Researcher: The target is a bacteriocin immunity protein from Burkholderiaceae: MNRDELIVLIGRMRESNYASDEEAENDIEILNRNVADPYAMDYIFQKEYEDMSLEEVVDKILSYRPIQL

The starting binder is a nanobody of 126 residues: QVQLVESGGGLVQPGGSLRLSCAASGFFRDSFGMRGLGWFRQAPGQGLEAVAAISSFGGSTYYADSVKGRFTISRDNSKNTLYLQMNSLRAEDTAVYYCAASTRLLTTNAEYYHYWGQGTLVTVSS

The predicted pose of the binder on its target:
Amino acid sequence: MNRDELIVLIGRMRESNYASDEEAENDIEILNRNVADPYAMDYIFQKEYEDMSLEEVVDKILSYRPIQL
Amino acid sequence: QVQLVESGGGLVQPGGSLRLSCAASGFFRDSFGMRGLGWFRQAPGQGLEAVAAISSFGGSTYYADSVKGRFTISRDNSKNTLYLQMNSLRAEDTAVYYCAASTRLLTTNAEYYHYWGQGTLVTVSS
């Protein structure tokens, strides 16, 4: 999933203008499948990150590096 | 800023019922409904066990084999609240019960739960 696709997904999630619960769940599943950062939903929704633009949220997600063994 | 607070625990006789509640706050943008939720428990001297989990909008549930048919997980997203109805309680259900919120649609893996309540004690004893 590329940067532009993530911006669209995360923008749709932040707006939360879903016609059904199924549509919202589908977007959560897409996020969970394509994003490794476990805090991504916090960047999208939590007050601590409310001043971050969509591009800043996406760039933070894409910069995530899981701990390597 | 996220806070989860359990209530409804206490002492009950075997075969009795309790209803646990978990009140959530601090999920900005009405985002509580976007979280998978779970109830976990820890008995004295035991590890943490996933009891039940419910998907973001309540379409899917999980139950541990030990509680299937006796416990019911539910959620009310308009009240930012998670519930566990516990019927036909047994001595082995004695534990501290924790509510938790995840970053996943539905999971029993505690590592995906980033927000936890302080726990409520349930004691099942004659």

Where do the two meet?

Modeller: Mostly on the target's helices. The binder's CDR1 lies against target residues R14, I28, M41, D42 and F45 and reaches the loop residues Q46 and K47. CDR2 faces the target's D21, A24 and E25, while CDR3 runs from E25 and I28 past N32 to P38, Y39 and D42. Numbering is sequential along each chain, with no antibody scheme. Every structure and binding outcome here is computed, and none is measured.

Researcher: What does R29I do in the binder's CDR1?

Modeller: It is predicted to impair binding. R29 rests against the target's F45 and R14, despite sharing R14's positive charge. Isoleucine removes that possible repulsion, but the mutant has no reliable pose from which to read new contacts. The starting design remains the template, the best so far, on which each mutant is built and against which it is judged.

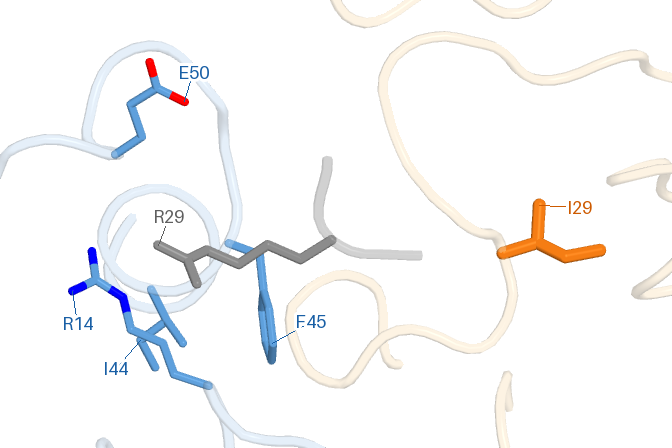
R29I overlaid on the template's pose near target R14 and F45, with the old side chain gray, the new one orange and target residues blue. Each close-up shows one of several predicted models, with close polar atoms joined by dashes; some don't hold up in repeat predictions, and the text doesn't count them.

Researcher: And an aromatic ring there, R29F?

Modeller: Predicted affinity is lower. A ring could in principle stack with the target's F45, but the complex cannot be placed with confidence. Hydrophobicity alone seems not to replace what arginine supplies.

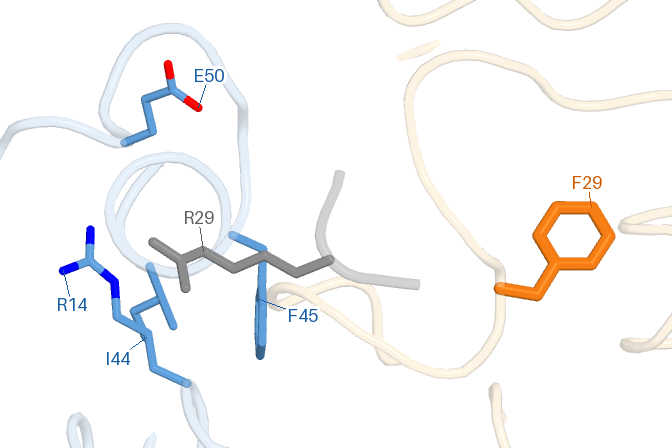
R29F overlaid on the template's pose beside target R14, I44 and F45.

Researcher: What about R35Y, further along CDR1?

Modeller: The modelled interface improves greatly. R35 lies against the target's M41 and forms a salt bridge with D42. Tyrosine keeps the M41 contact and hydrogen bonds to both D42 and Q46, so a rigid ring with a polar tip appears to suit this partly nonpolar, partly polar spot. Target Q46 also gains a hydrogen bond from binder S31 and loses one from the backbone of binder G26. This mutant becomes the template.

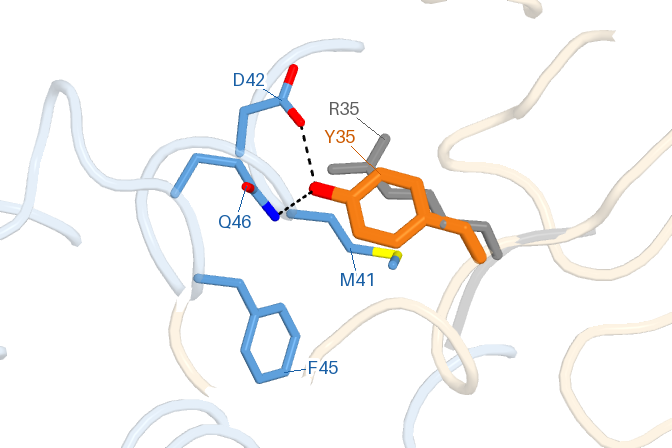
R35Y among target M41, D42, F45 and Q46.

Researcher: Suppose that tyrosine becomes proline, Y35P.

Modeller: The modelled interaction gets much weaker. Proline touches the target's I28 but gives up M41, D42 and Q46. The pose shifts too: binder F28 leaves target Q46 and K47 for R14, while binder V2 and G26 pick up Q46 and K47 respectively. Both the lost bonds and proline's constrained backbone may contribute.

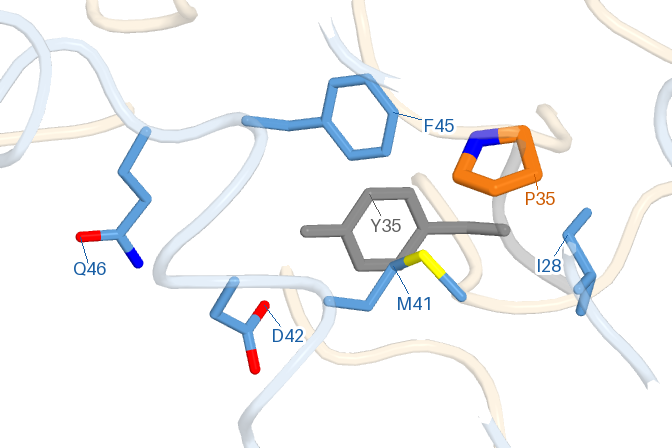
Y35P with target I28, M41, D42 and Q46.

Researcher: How does G59Y fare in CDR2?

Modeller: Predicted affinity is about the same. Glycine only grazes the target's E25, whereas tyrosine lies across D21, E22 and E25. Covering this acidic patch with a ring brings no evident gain, so the template keeps G59.

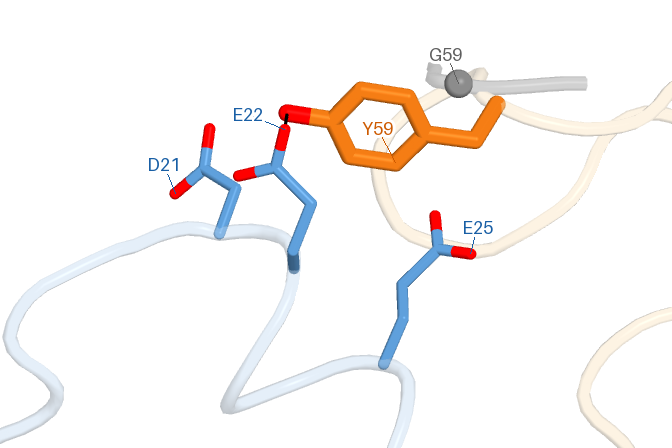
G59Y beside target D21, E22 and E25.

Researcher: And the smaller G59S?

Modeller: It is level with the template by the score. Serine adds a hydrogen bond to the target's E25, perhaps merely replacing one that water would provide. The mutation is not carried forward.

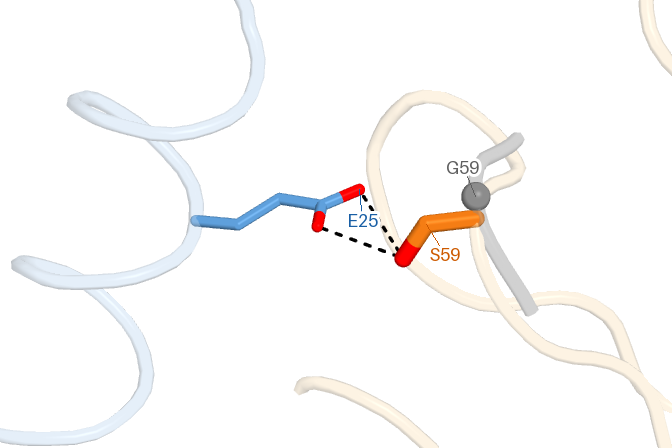
G59S next to target E25.

Researcher: Back in CDR1, what happens with F28S?

Modeller: The modelled interface deteriorates. F28 nestles among the target's F45, Q46, K47 and E50, with its backbone bonded to Q46. Serine keeps that bond and adds one to K47's backbone, but no longer reaches F45 or E50. Elsewhere, binder T103 and R104 gain contacts while F57 and H114 each lose one. The gains apparently fail to make up for the ring.

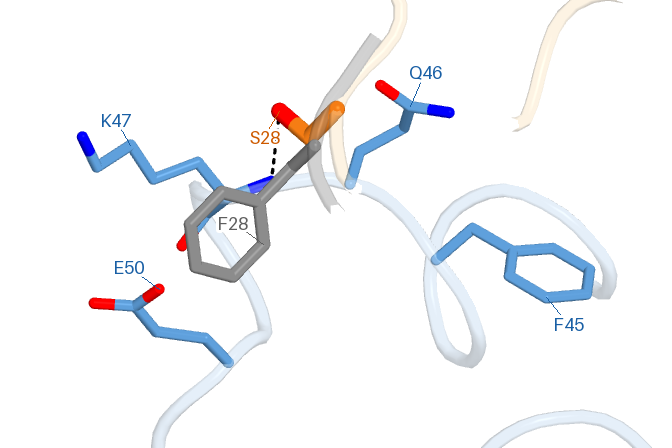
F28S among target F45, Q46, K47 and E50.

Researcher: What about a longer, nonpolar side chain, F28M?

Modeller: That mutant is inferior by the score. Methionine holds on to the target's Q46 and K47 but also misses F45 and E50, and binder F57 loses its backbone bond to target E25. A flexible chain seems a poor substitute for a broad, flat ring here.

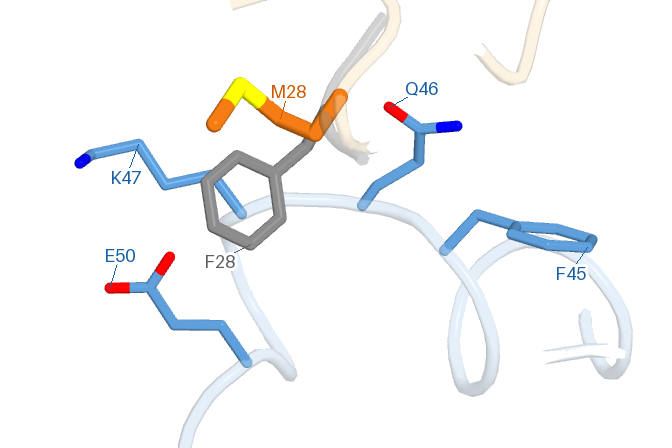
F28M with target F45, Q46, K47 and E50.

Researcher: How does R29S compare?

Modeller: Predicted affinity is far lower. Serine is probably too short to reproduce arginine's packing against the target's R14 and F45, although without a trustworthy pose that remains an inference.

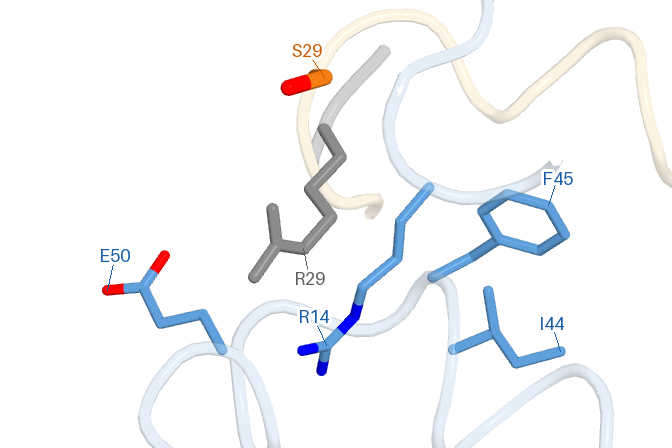
R29S overlaid on the template's pose near target R14, I44 and F45.

Researcher: What does F57G do in CDR2?

Modeller: It is predicted to improve binding. The ring's contacts with the target's D21, A24 and E25 disappear, but the backbone hydrogen bond to E25 survives, and binder G58 adds another. Glycine may let the loop turn its backbone amides toward the carboxylate, a more suitable partner for them than for a phenyl ring. The template is now R35Y/F57G.

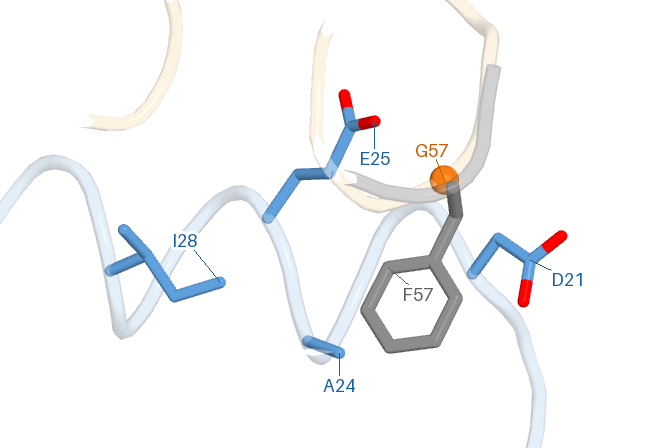
F57G beside target D21, A24, E25 and I28.

Researcher: And R104T in CDR3?

Modeller: The modelled interaction gets weaker. Arginine lies along the target's N32 and hydrogen bonds to the backbones of N32 and V35. Threonine scarcely brushes N32, presumably lacking the reach to serve those carbonyls.

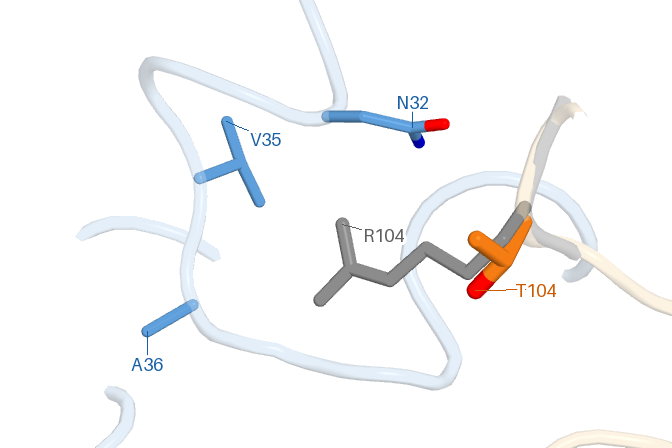
R104T near target N32, V35 and A36.

Researcher: What about H114K, later in that loop?

Modeller: The modelled interface deteriorates sharply. Histidine sits against the target's P38 and Y39 and hydrogen bonds to D42. Lysine retains Y39 and makes a salt bridge with D42, but loses P38. The fit of the compact ring seems to matter more than a complementary charge.

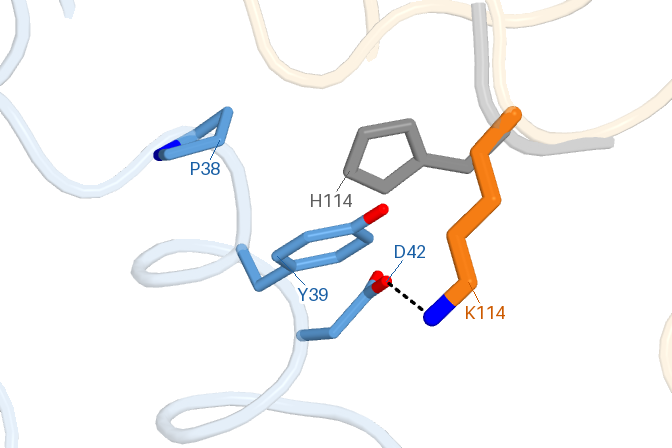
H114K with target P38, Y39 and D42.

Researcher: What if Y35R restores the starting residue in this template?

Modeller: It is far inferior by the score. Tyrosine here bonds to the backbone of target M41 as well as to D42 and Q46. Arginine still touches M41, pairs with D42 and bonds to Q46, but the bond to M41's backbone goes, as does binder F28's backbone bond to Q46. Again a salt bridge to D42 appears insufficient compensation.

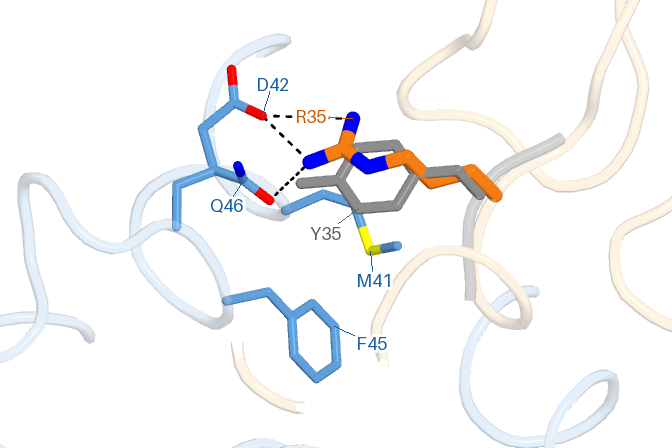
Y35R among target M41, D42, F45 and Q46.

Researcher: How does F28Y turn out?

Modeller: The modelled interaction is essentially unchanged. Tyrosine preserves the ring's contacts with the target's F45, Q46, K47 and E50 and adds a hydrogen bond to E50. This suggests that the ring does the work and the hydroxyl is simply tolerated. F28 stays.

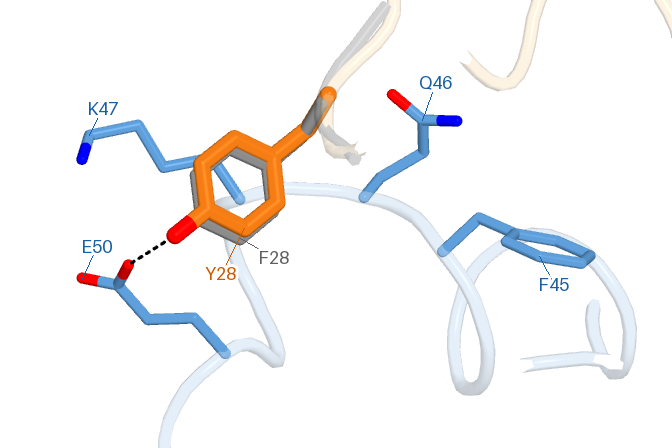
F28Y beside target F45, Q46, K47 and E50.

Researcher: And threonine there, F28T?

Modeller: Predicted affinity is lower. Threonine bonds to the backbones of the target's F45 and K47 and keeps the backbone link to Q46, but packs only against K47. As with serine, polar bonds seem not to replace aromatic coverage.

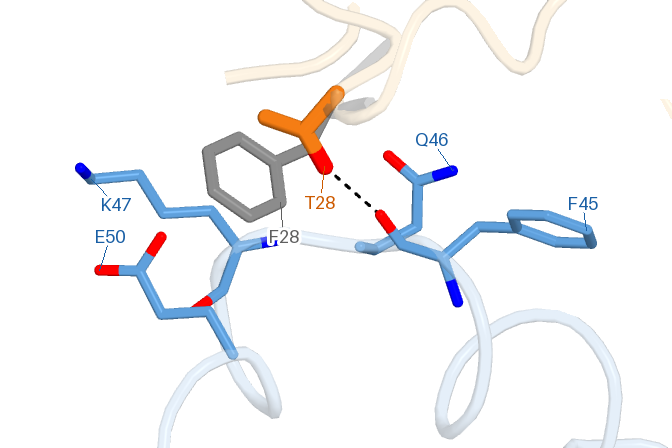
F28T with target F45, Q46, K47 and E50.

Researcher: What follows from Y35F?

Modeller: It is predicted to impair binding severely. Only the hydroxyl is removed, yet no dependable pose emerges. That points to tyrosine's hydrogen bonds with the target's D42, Q46 and M41 backbone as central to its value.

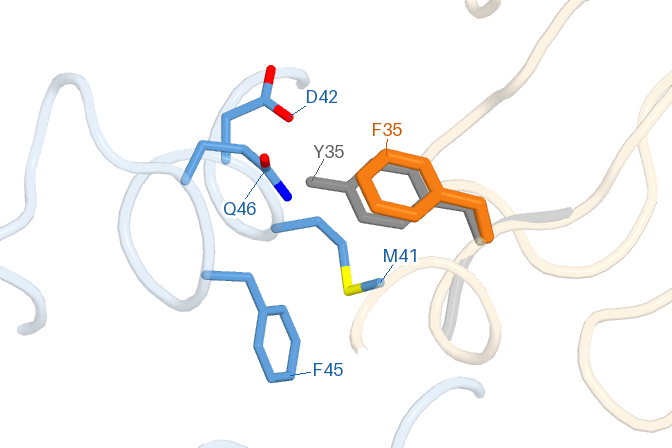
Y35F overlaid on the template's pose among target M41, D42 and Q46.

Researcher: What about L105H in CDR3?

Modeller: This mutant is inferior by the score. Leucine rests on the target's E25 and I28. Histidine keeps I28 and the backbone bond to N32 but trades E25 for E29. Its polar ring may suit the surface around I28 less well, though the contacts alone do not settle it.

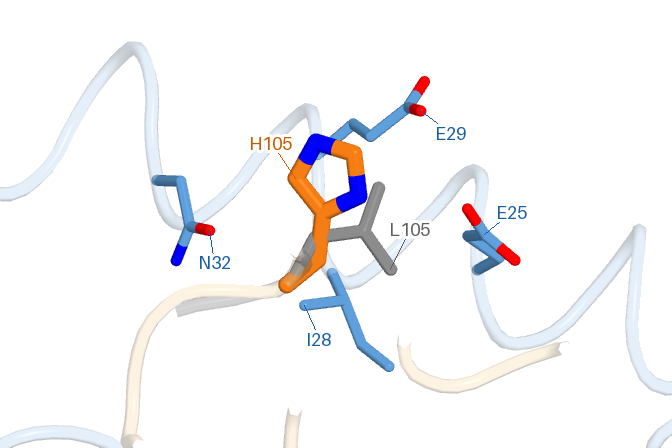
L105H near target E25, I28, E29 and N32.

Researcher: And T103G, close by?

Modeller: The modelled interaction gets stronger. Glycine keeps the backbone bond to the target's N32 while shedding threonine's bond to the P38 backbone and its contact with M41. Elsewhere, binder G59 gains a backbone bond to target E25, and binder H114 loses its bond to D42. These changes do not readily explain the gain, though glycine might relieve strain in the loop. T103G joins the template.

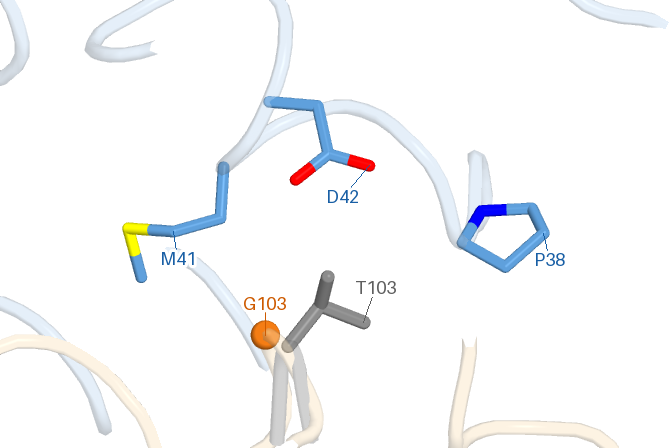
T103G beside target P38, M41 and D42.

Researcher: How does Y35L fare on that background?

Modeller: Predicted affinity is much lower. Leucine might lie against the target's M41, but its side chain cannot make tyrosine's hydrogen bonds to D42, Q46 or the M41 backbone. Their loss is the likely cause, although the pose is too uncertain to show it.

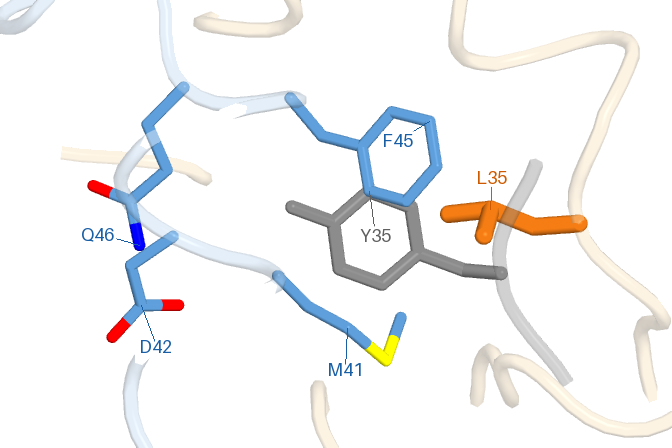
Y35L overlaid on the template's pose near target M41, D42 and Q46.

Researcher: Which design is best overall?

Modeller: R35Y/F57G/T103G, which has a confidently modelled interface and is far superior to the start by the score. Its sequence is: QVQLVESGGGLVQPGGSLRLSCAASGFFRDSFGMYGLGWFRQAPGQGLEAVAAISSGGGSTYYADSVKGRFTISRDNSKNTLYLQMNSLRAEDTAVYYCAASGRLLTTNAEYYHYWGQGTLVTVSS

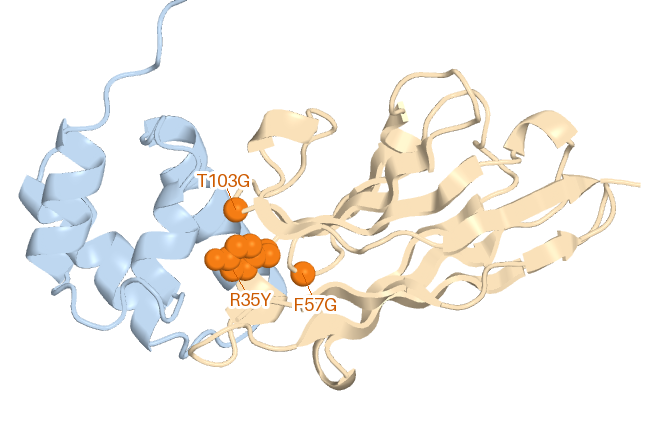
The whole final complex, with the target pale blue, the binder pale orange and the R35Y/F57G/T103G positions as orange spheres.

Researcher: What does this target want from a binder?

Modeller: The predictions favor a CDR1 anchored around the target's M41, D42, F45 and Q46. Binder position 35 calls for tyrosine, apparently for both ring and hydroxyl. Position 28 needs an aromatic ring, either phenylalanine or tyrosine. At 29, arginine outranks isoleucine, phenylalanine and serine despite the nearby target R14.

In CDR3, they favor the long R104 reaching the target's backbone at N32 and V35, the nonpolar L105 on target I28, and the H114 ring on target P38 and Y39. Glycine is preferred at binder positions 57 and 103, where the backbone makes the bonds to target E25 and N32, while the side chains tried at 59 add nothing evident.

The predictions argue against trading a well-fitted ring for a salt bridge to the target's D42, shortening the binder's arginines at 29 and 104, or assuming that an extra contact means a better design.